A phenylalanine stands on a helix of the target, an N-acetyltransferase from Micrococcales, with a proline beside it and a threonine one turn along. The binder that meets it is an antibody Fv. All structures and binding effects here are predicted by computation, and none is measured.

Target sequence: MDAHVTKHPEQDRYVLTVDGQERGELTYLTSDTTIELPHTFVDPALRGTGLGVRLVREALEDIRDTTDLRVIPTCPFIATWLLKNPEYRDLTRR

Starting design: VH: EVKLVESGGDLVKPGGSLKLSCAASGFTISEYLMSWVRQTPDKRLEWVATILITRDKTYYPDSVKGRFTISRDNAKNTLYLQMSSLKSEDTAMYYCARGNPEIPVIMAYWGQGTTVTVSS VL: DIELTQSPSSLTVTAGEKVTMSCKSSQSLLDDFFDTAYLTWYQQKPGQPPKLLIYWANRRDSGVPDRFTGSGSGRDFTLTISSVQAEDLAVYYCQNTLDHPPTFGAGTKLELK

Numbering is sequential along each chain. Binder residues carry the prefix VH or VL, and unprefixed residues are the target's. At the start, VL loops cover the helix bearing Pro76, Phe77 and Thr80, while VH reaches the strands around Glu36 and the stretch from Pro73 to Arg89. Each round edits the incumbent, the best design so far, and is judged against it.

Round 1 swaps in VH Glu31Gln and VH Leu33Ala, and the design ends up a much weaker predicted binder. In CDR-H1, VH position 31 has no lasting contact either way, while the leucine grazes Thr74 and alanine falls short. VH Val105 also leaves Thr74. The leucine may support neighbouring loops, but these small changes hardly explain the loss.

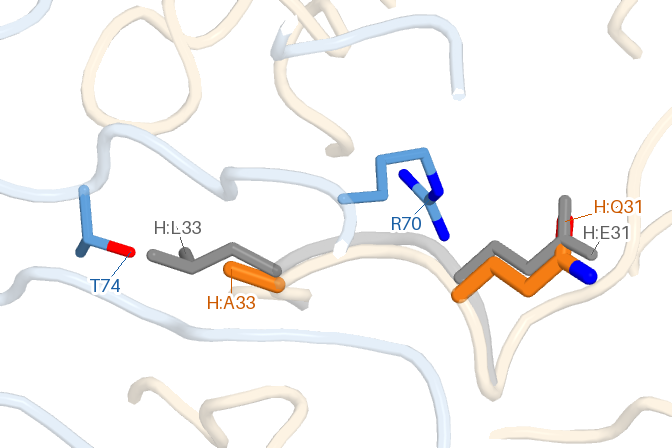
VH Glu31Gln and Leu33Ala near target Arg70 and Thr74, with old side chains gray, new ones orange and target residues blue. Only one of the repeated predictions is pictured each time, with dashes for its possible hydrogen bonds; a bond that most other predictions lack is treated as absent in the text.

Per the model, round 2's VL Phe34Tyr and VL Tyr38Ser probably lower affinity sharply. The CDR-L1 phenylalanine lies against Val53, Phe77, Thr80, Trp81 and Lys84, whereas tyrosine keeps only the aromatic partners and hydrogen-bonds to Trp81. Serine gives up VL Tyr38's hydrogen bond to Thr80 and most of its contact with Pro76. Either edit could be responsible.

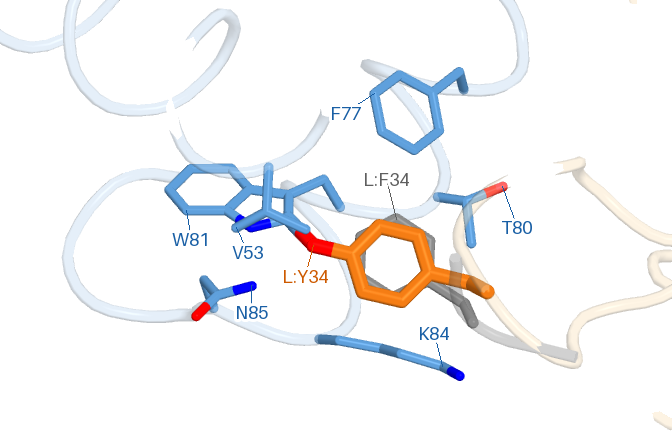
VL Phe34Tyr among target Val53, Phe77, Thr80, Trp81 and Lys84.

In round 3, the computed binding call for VH Thr54Asp and VL Phe34Trp is a large loss. The complex cannot be placed reliably, so its contacts are unknown. The CDR-H2 threonine hydrogen-bonds to Glu36, which an aspartate might repel, and tryptophan might crowd the helix. The starting design remains the incumbent.

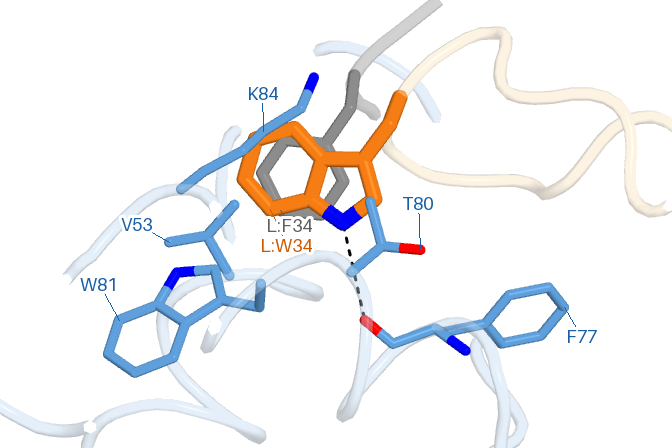
VL Phe34Trp with target Val53, Phe77, Thr80, Trp81 and Lys84.

Following VH Glu102Asp and VL Phe34Asn in round 4, the complex is predicted to be more stable, and both edits are carried forward. In CDR-H3, the shorter acid keeps the salt bridge to Arg89 and adds contact with Leu83. Asparagine leaves Val53 but stays against Thr80 and Trp81, hydrogen-bonding to the backbone of Phe77 and, through its own backbone, to Lys84. VL Thr36 now bonds to Lys84 too, and VL Tyr38 to the Pro76 backbone. This polar network plausibly repays the lost ring, though neither edit is tested alone.

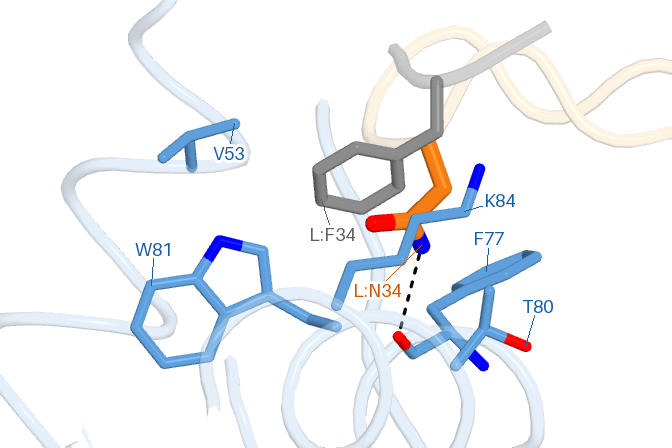
VL Phe34Asn beside target Phe77, Thr80, Trp81 and Lys84.

Swap in VH Leu52Thr and VL Asp35His, as round 5 does, and modelled binding ends up much weaker. The CDR-H2 leucine rests on Glu36 and Pro38, whereas threonine scarcely reaches Glu36. VH Ile53 loses its backbone hydrogen bond to that glutamate, and CDR-H3 slips from Pro76 and Ala79. VL position 35 only brushes Lys84 before and after, so the missing leucine bulk seems the likelier cause.

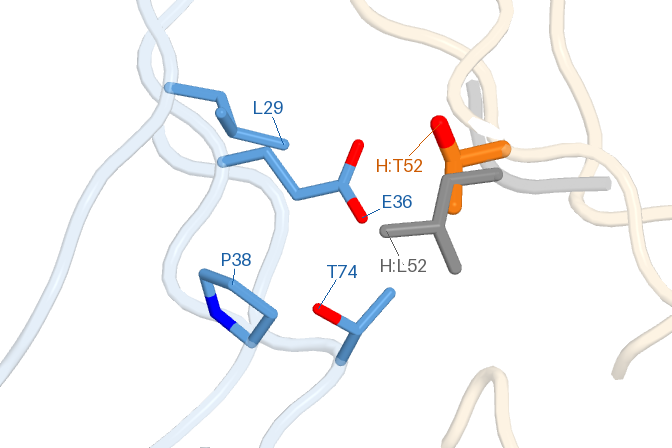
VH Leu52Thr near target Leu29, Glu36, Pro38 and Thr74.

Round 6 brings VH Ile53Val and VL Phe33Met, which per the model probably boost affinity, and both join the incumbent. Valine preserves the backbone bond to Glu36 and the contact with Ile72, while neighbouring VH Thr54 gains a hydrogen bond to Thr34. In CDR-L1, methionine keeps Gly52 and Phe77 but sheds the ring's contacts with Thr40, Val42 and Val56. A flexible chain may fit more comfortably, although the contacts alone do not explain the gain.

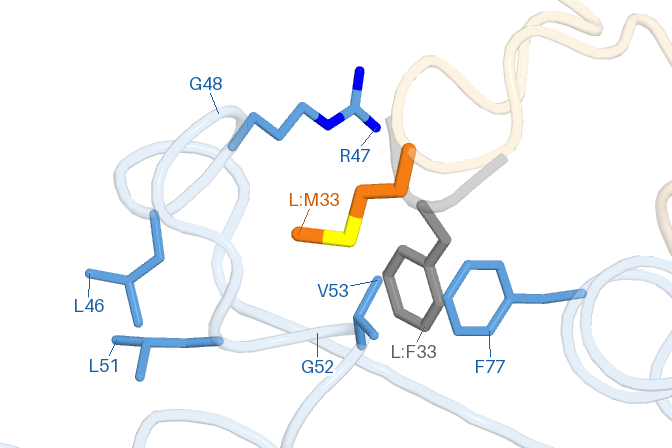
VL Phe33Met near target Gly52, Val53 and Phe77.

The predicted binding call for round 7, VH Pro104Ala with VL Leu98Tyr, is essentially no change, so the incumbent stands. Alanine in CDR-H3 keeps Thr74 but releases Pro73. In CDR-L3, tyrosine trades a glancing touch on Pro76 for a hydrogen bond to Arg47. VL Asp32 gains a bond to the Gly48 backbone, while VL Tyr38 loses hold of Pro76. Gains and losses may cancel.

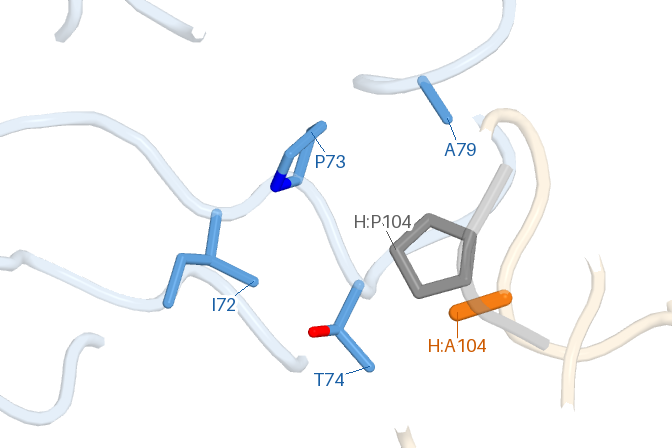
VH Pro104Ala beside target Ile72, Pro73, Thr74 and Ala79.

Following VH Pro104Gly and VL Asp32Gln in round 8, the modelled complex is far less stable. Glutamine lies against Arg47 just as aspartate does. Glycine, however, only skims Pro73 and Thr74, where proline sits snugly, and VH Asp102 and VH Ile103 both come away from Leu83. Exchanging the most constrained residue for the most flexible may loosen all of CDR-H3.

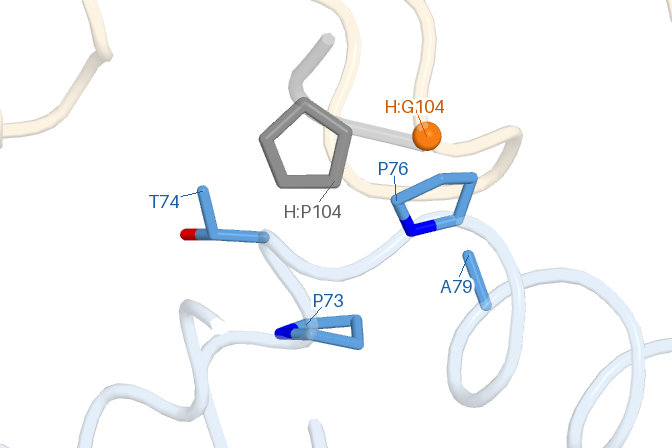
VH Pro104Gly near target Pro73, Thr74, Pro76 and Ala79, with the old binder laid onto the new pose.

Swap in VH Arg55Gly and VH Lys57Pro for round 9, and the design is expected to bind much like the incumbent, which stays. Glycine drops the arginine's hydrogen bond to the Thr30 backbone, and proline takes over the lysine's contact with Leu29. VH Thr54 loses some packing as VH Leu52 and VH Val53 gain some, suggesting that this end of CDR-H2 is adaptable.

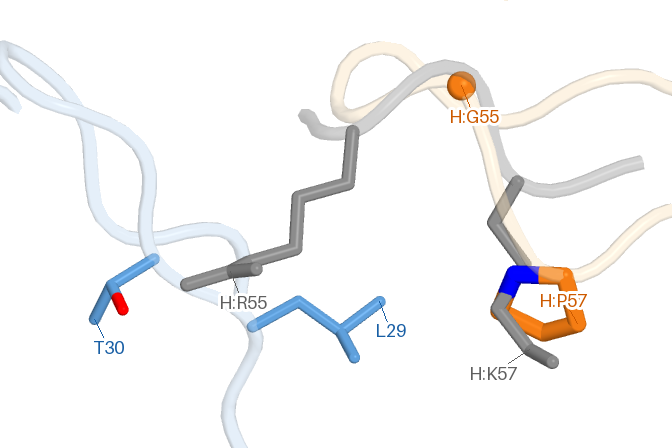
VH Arg55Gly and Lys57Pro beside target Leu29 and Thr30.

Per the model, VH Pro104Glu and VL Tyr38Phe in round 10 probably reduce affinity greatly. Glutamate abandons Pro73 and Thr74 and merely grazes Ile72. Phenylalanine still meets Pro76 and Phe77, but without the hydroxyl it cannot hydrogen-bond to Thr80 or the Pro76 backbone. Both changes look costly, and their shares cannot be separated.

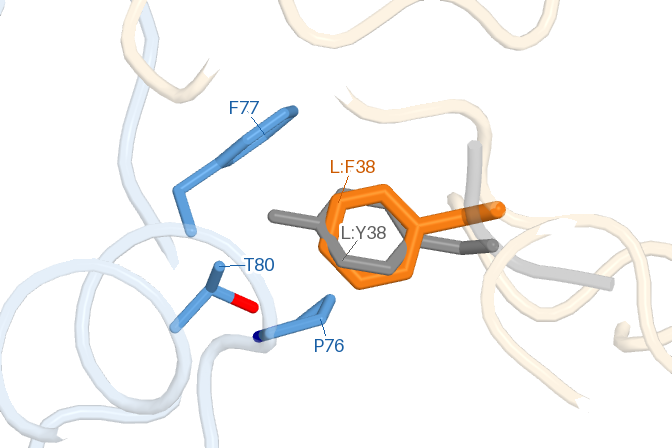
VL Tyr38Phe with target Pro76, Phe77 and Thr80.

For round 11's VL Asn34Leu and VL Thr36Gly, the computed call is a loss. Leucine touches Thr80 and Lys84 but lacks the asparagine's hydrogen bonds, and glycine forfeits the threonine's contact with Thr80 and bond to Lys84. Hydrogen bonds from VL Tyr38 to Pro76 and from VL Trp56 to Thr80 also disappear, which suggests that the polar contacts along this helix support one another.

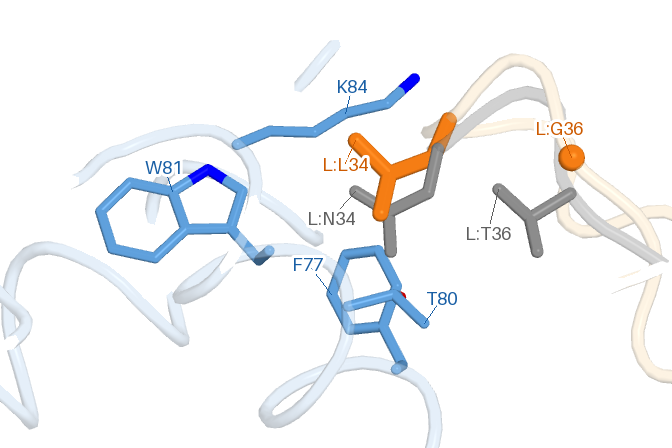
VL Asn34Leu and Thr36Gly near target Phe77, Thr80, Trp81 and Lys84.

Following VH Val105Ile and VL Tyr38Trp in round 12, the complex is predicted to be much less stable. The CDR-H3 valine sits against Pro76, which isoleucine only brushes. Tryptophan retains packing with Pro76 but none of the tyrosine's hydrogen bonds, and VL Thr36 and VL Trp56 lose theirs to Lys84 and Thr80. The space around Pro76 may be too tight for larger side chains.

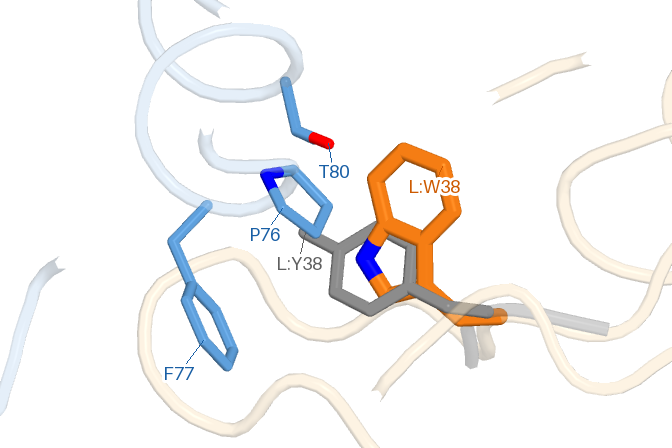
VL Tyr38Trp with target Pro76, Phe77 and Thr80.

Round 13 swaps in VL Asp99Asn and VL Pro101Phe, and the design ends up a stronger predicted binder, becoming the incumbent. Neither original CDR-L3 residue has a lasting target contact. Afterwards, asparagine just grazes Pro76 and phenylalanine still has no partner. Elsewhere VH Leu33 settles on Thr74, VH Arg55 adds a hydrogen bond to Thr30, and VL Trp56 meets Lys84, while VH Thr54 releases Thr34. The benefit is probably indirect, perhaps a change in how the loops sit.

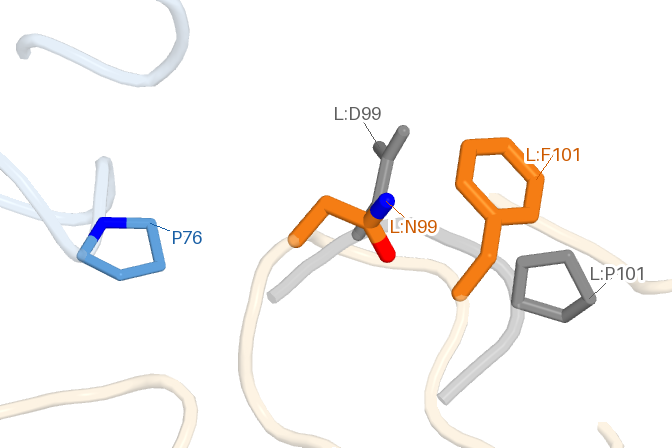
VL Asp99Asn and Pro101Phe with target Pro76.

Per the model, round 14's VH Val53Ile and VH Asp102Asn probably leave affinity about the same, and neither is kept. Isoleucine engages Glu36 and Ile72 as valine does. Asparagine stays against Leu83 but loses the salt bridge to Arg89, so that charge pair may contribute little, as is common near solvent.

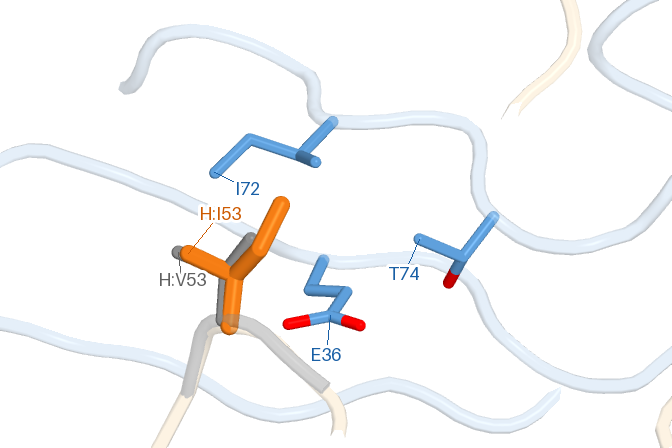
VH Val53Ile near target Glu36, Ile72 and Thr74.

In round 15, the predicted call for VH Ile103Phe and VL Asp31Tyr is a large loss. The CDR-L1 tyrosine keeps the aspartate's contact with Phe77 and adds a hydrogen bond to the Thr40 backbone, while VL Asp32 forms a salt bridge with Arg47. Yet phenylalanine gives up the isoleucine's hold on Leu83 and hardly reaches Ala79. VH Asp102 also leaves Leu83, and VH Leu33 leaves Thr74. Lost VH packing may outweigh the new polar contacts.

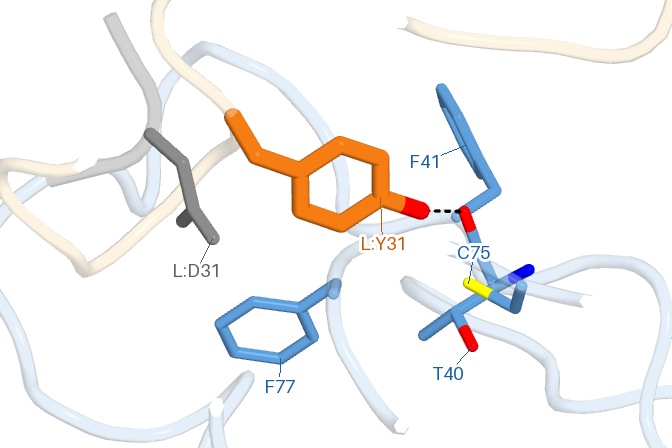
VL Asp31Tyr among target Thr40, Phe41, Cys75 and Phe77.

The best design overall is that of round 13, predicted to bind far better than the start, with a confidently modelled interface. It carries VH Ile53Val and Glu102Asp, together with VL Phe33Met, Phe34Asn, Asp99Asn and Pro101Phe.

Final design: VH: EVKLVESGGDLVKPGGSLKLSCAASGFTISEYLMSWVRQTPDKRLEWVATILVTRDKTYYPDSVKGRFTISRDNAKNTLYLQMSSLKSEDTAMYYCARGNPDIPVIMAYWGQGTTVTVSS VL: DIELTQSPSSLTVTAGEKVTMSCKSSQSLLDDMNDTAYLTWYQQKPGQPPKLLIYWANRRDSGVPDRFTGSGSGRDFTLTISSVQAEDLAVYYCQNTLNHFPTFGAGTKLELK

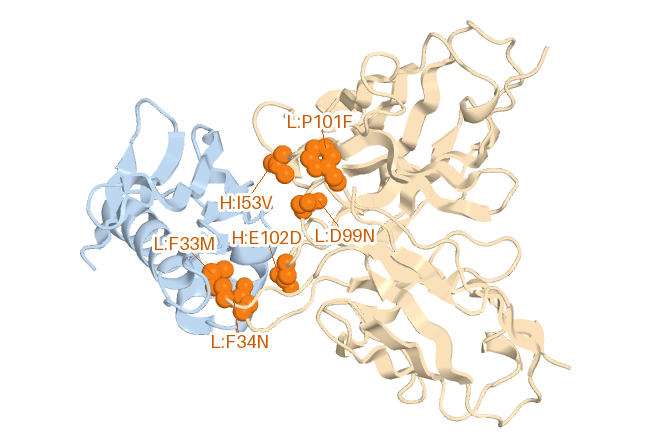
The whole final complex, with the target pale blue, the binder pale orange and side chains that differ from the start as orange spheres.

Because the edits come in pairs, what this target wants at any single position is an inference. Along its Pro76 to Lys84 helix, the predictions favor side chains that both pack and hydrogen-bond: VL Asn34, VL Thr36, VL Trp56 and especially VL Tyr38, whose every replacement loses the bond to Thr80 and accompanies a large predicted loss. Flexible, nonpolar VL Met33 suits the surface by Gly52 and Phe77, and VL Asn99 with VL Phe101 appears to help indirectly.

In VH, the predictions favor leucines at positions 33 and 52, valine or isoleucine at 53, and a neutral hydrogen-bond donor at 54 facing Glu36. Nonpolar VH Ile103, VH Pro104 and VH Val105 cover Leu83, Pro73 and Pro76, while the charges at VH positions 55, 57 and 102 look dispensable. The predictions argue against an acid facing Glu36, glycine or glutamate at VH position 104, larger side chains around Pro76 and Leu83, and stripping the polar groups that hold the helix.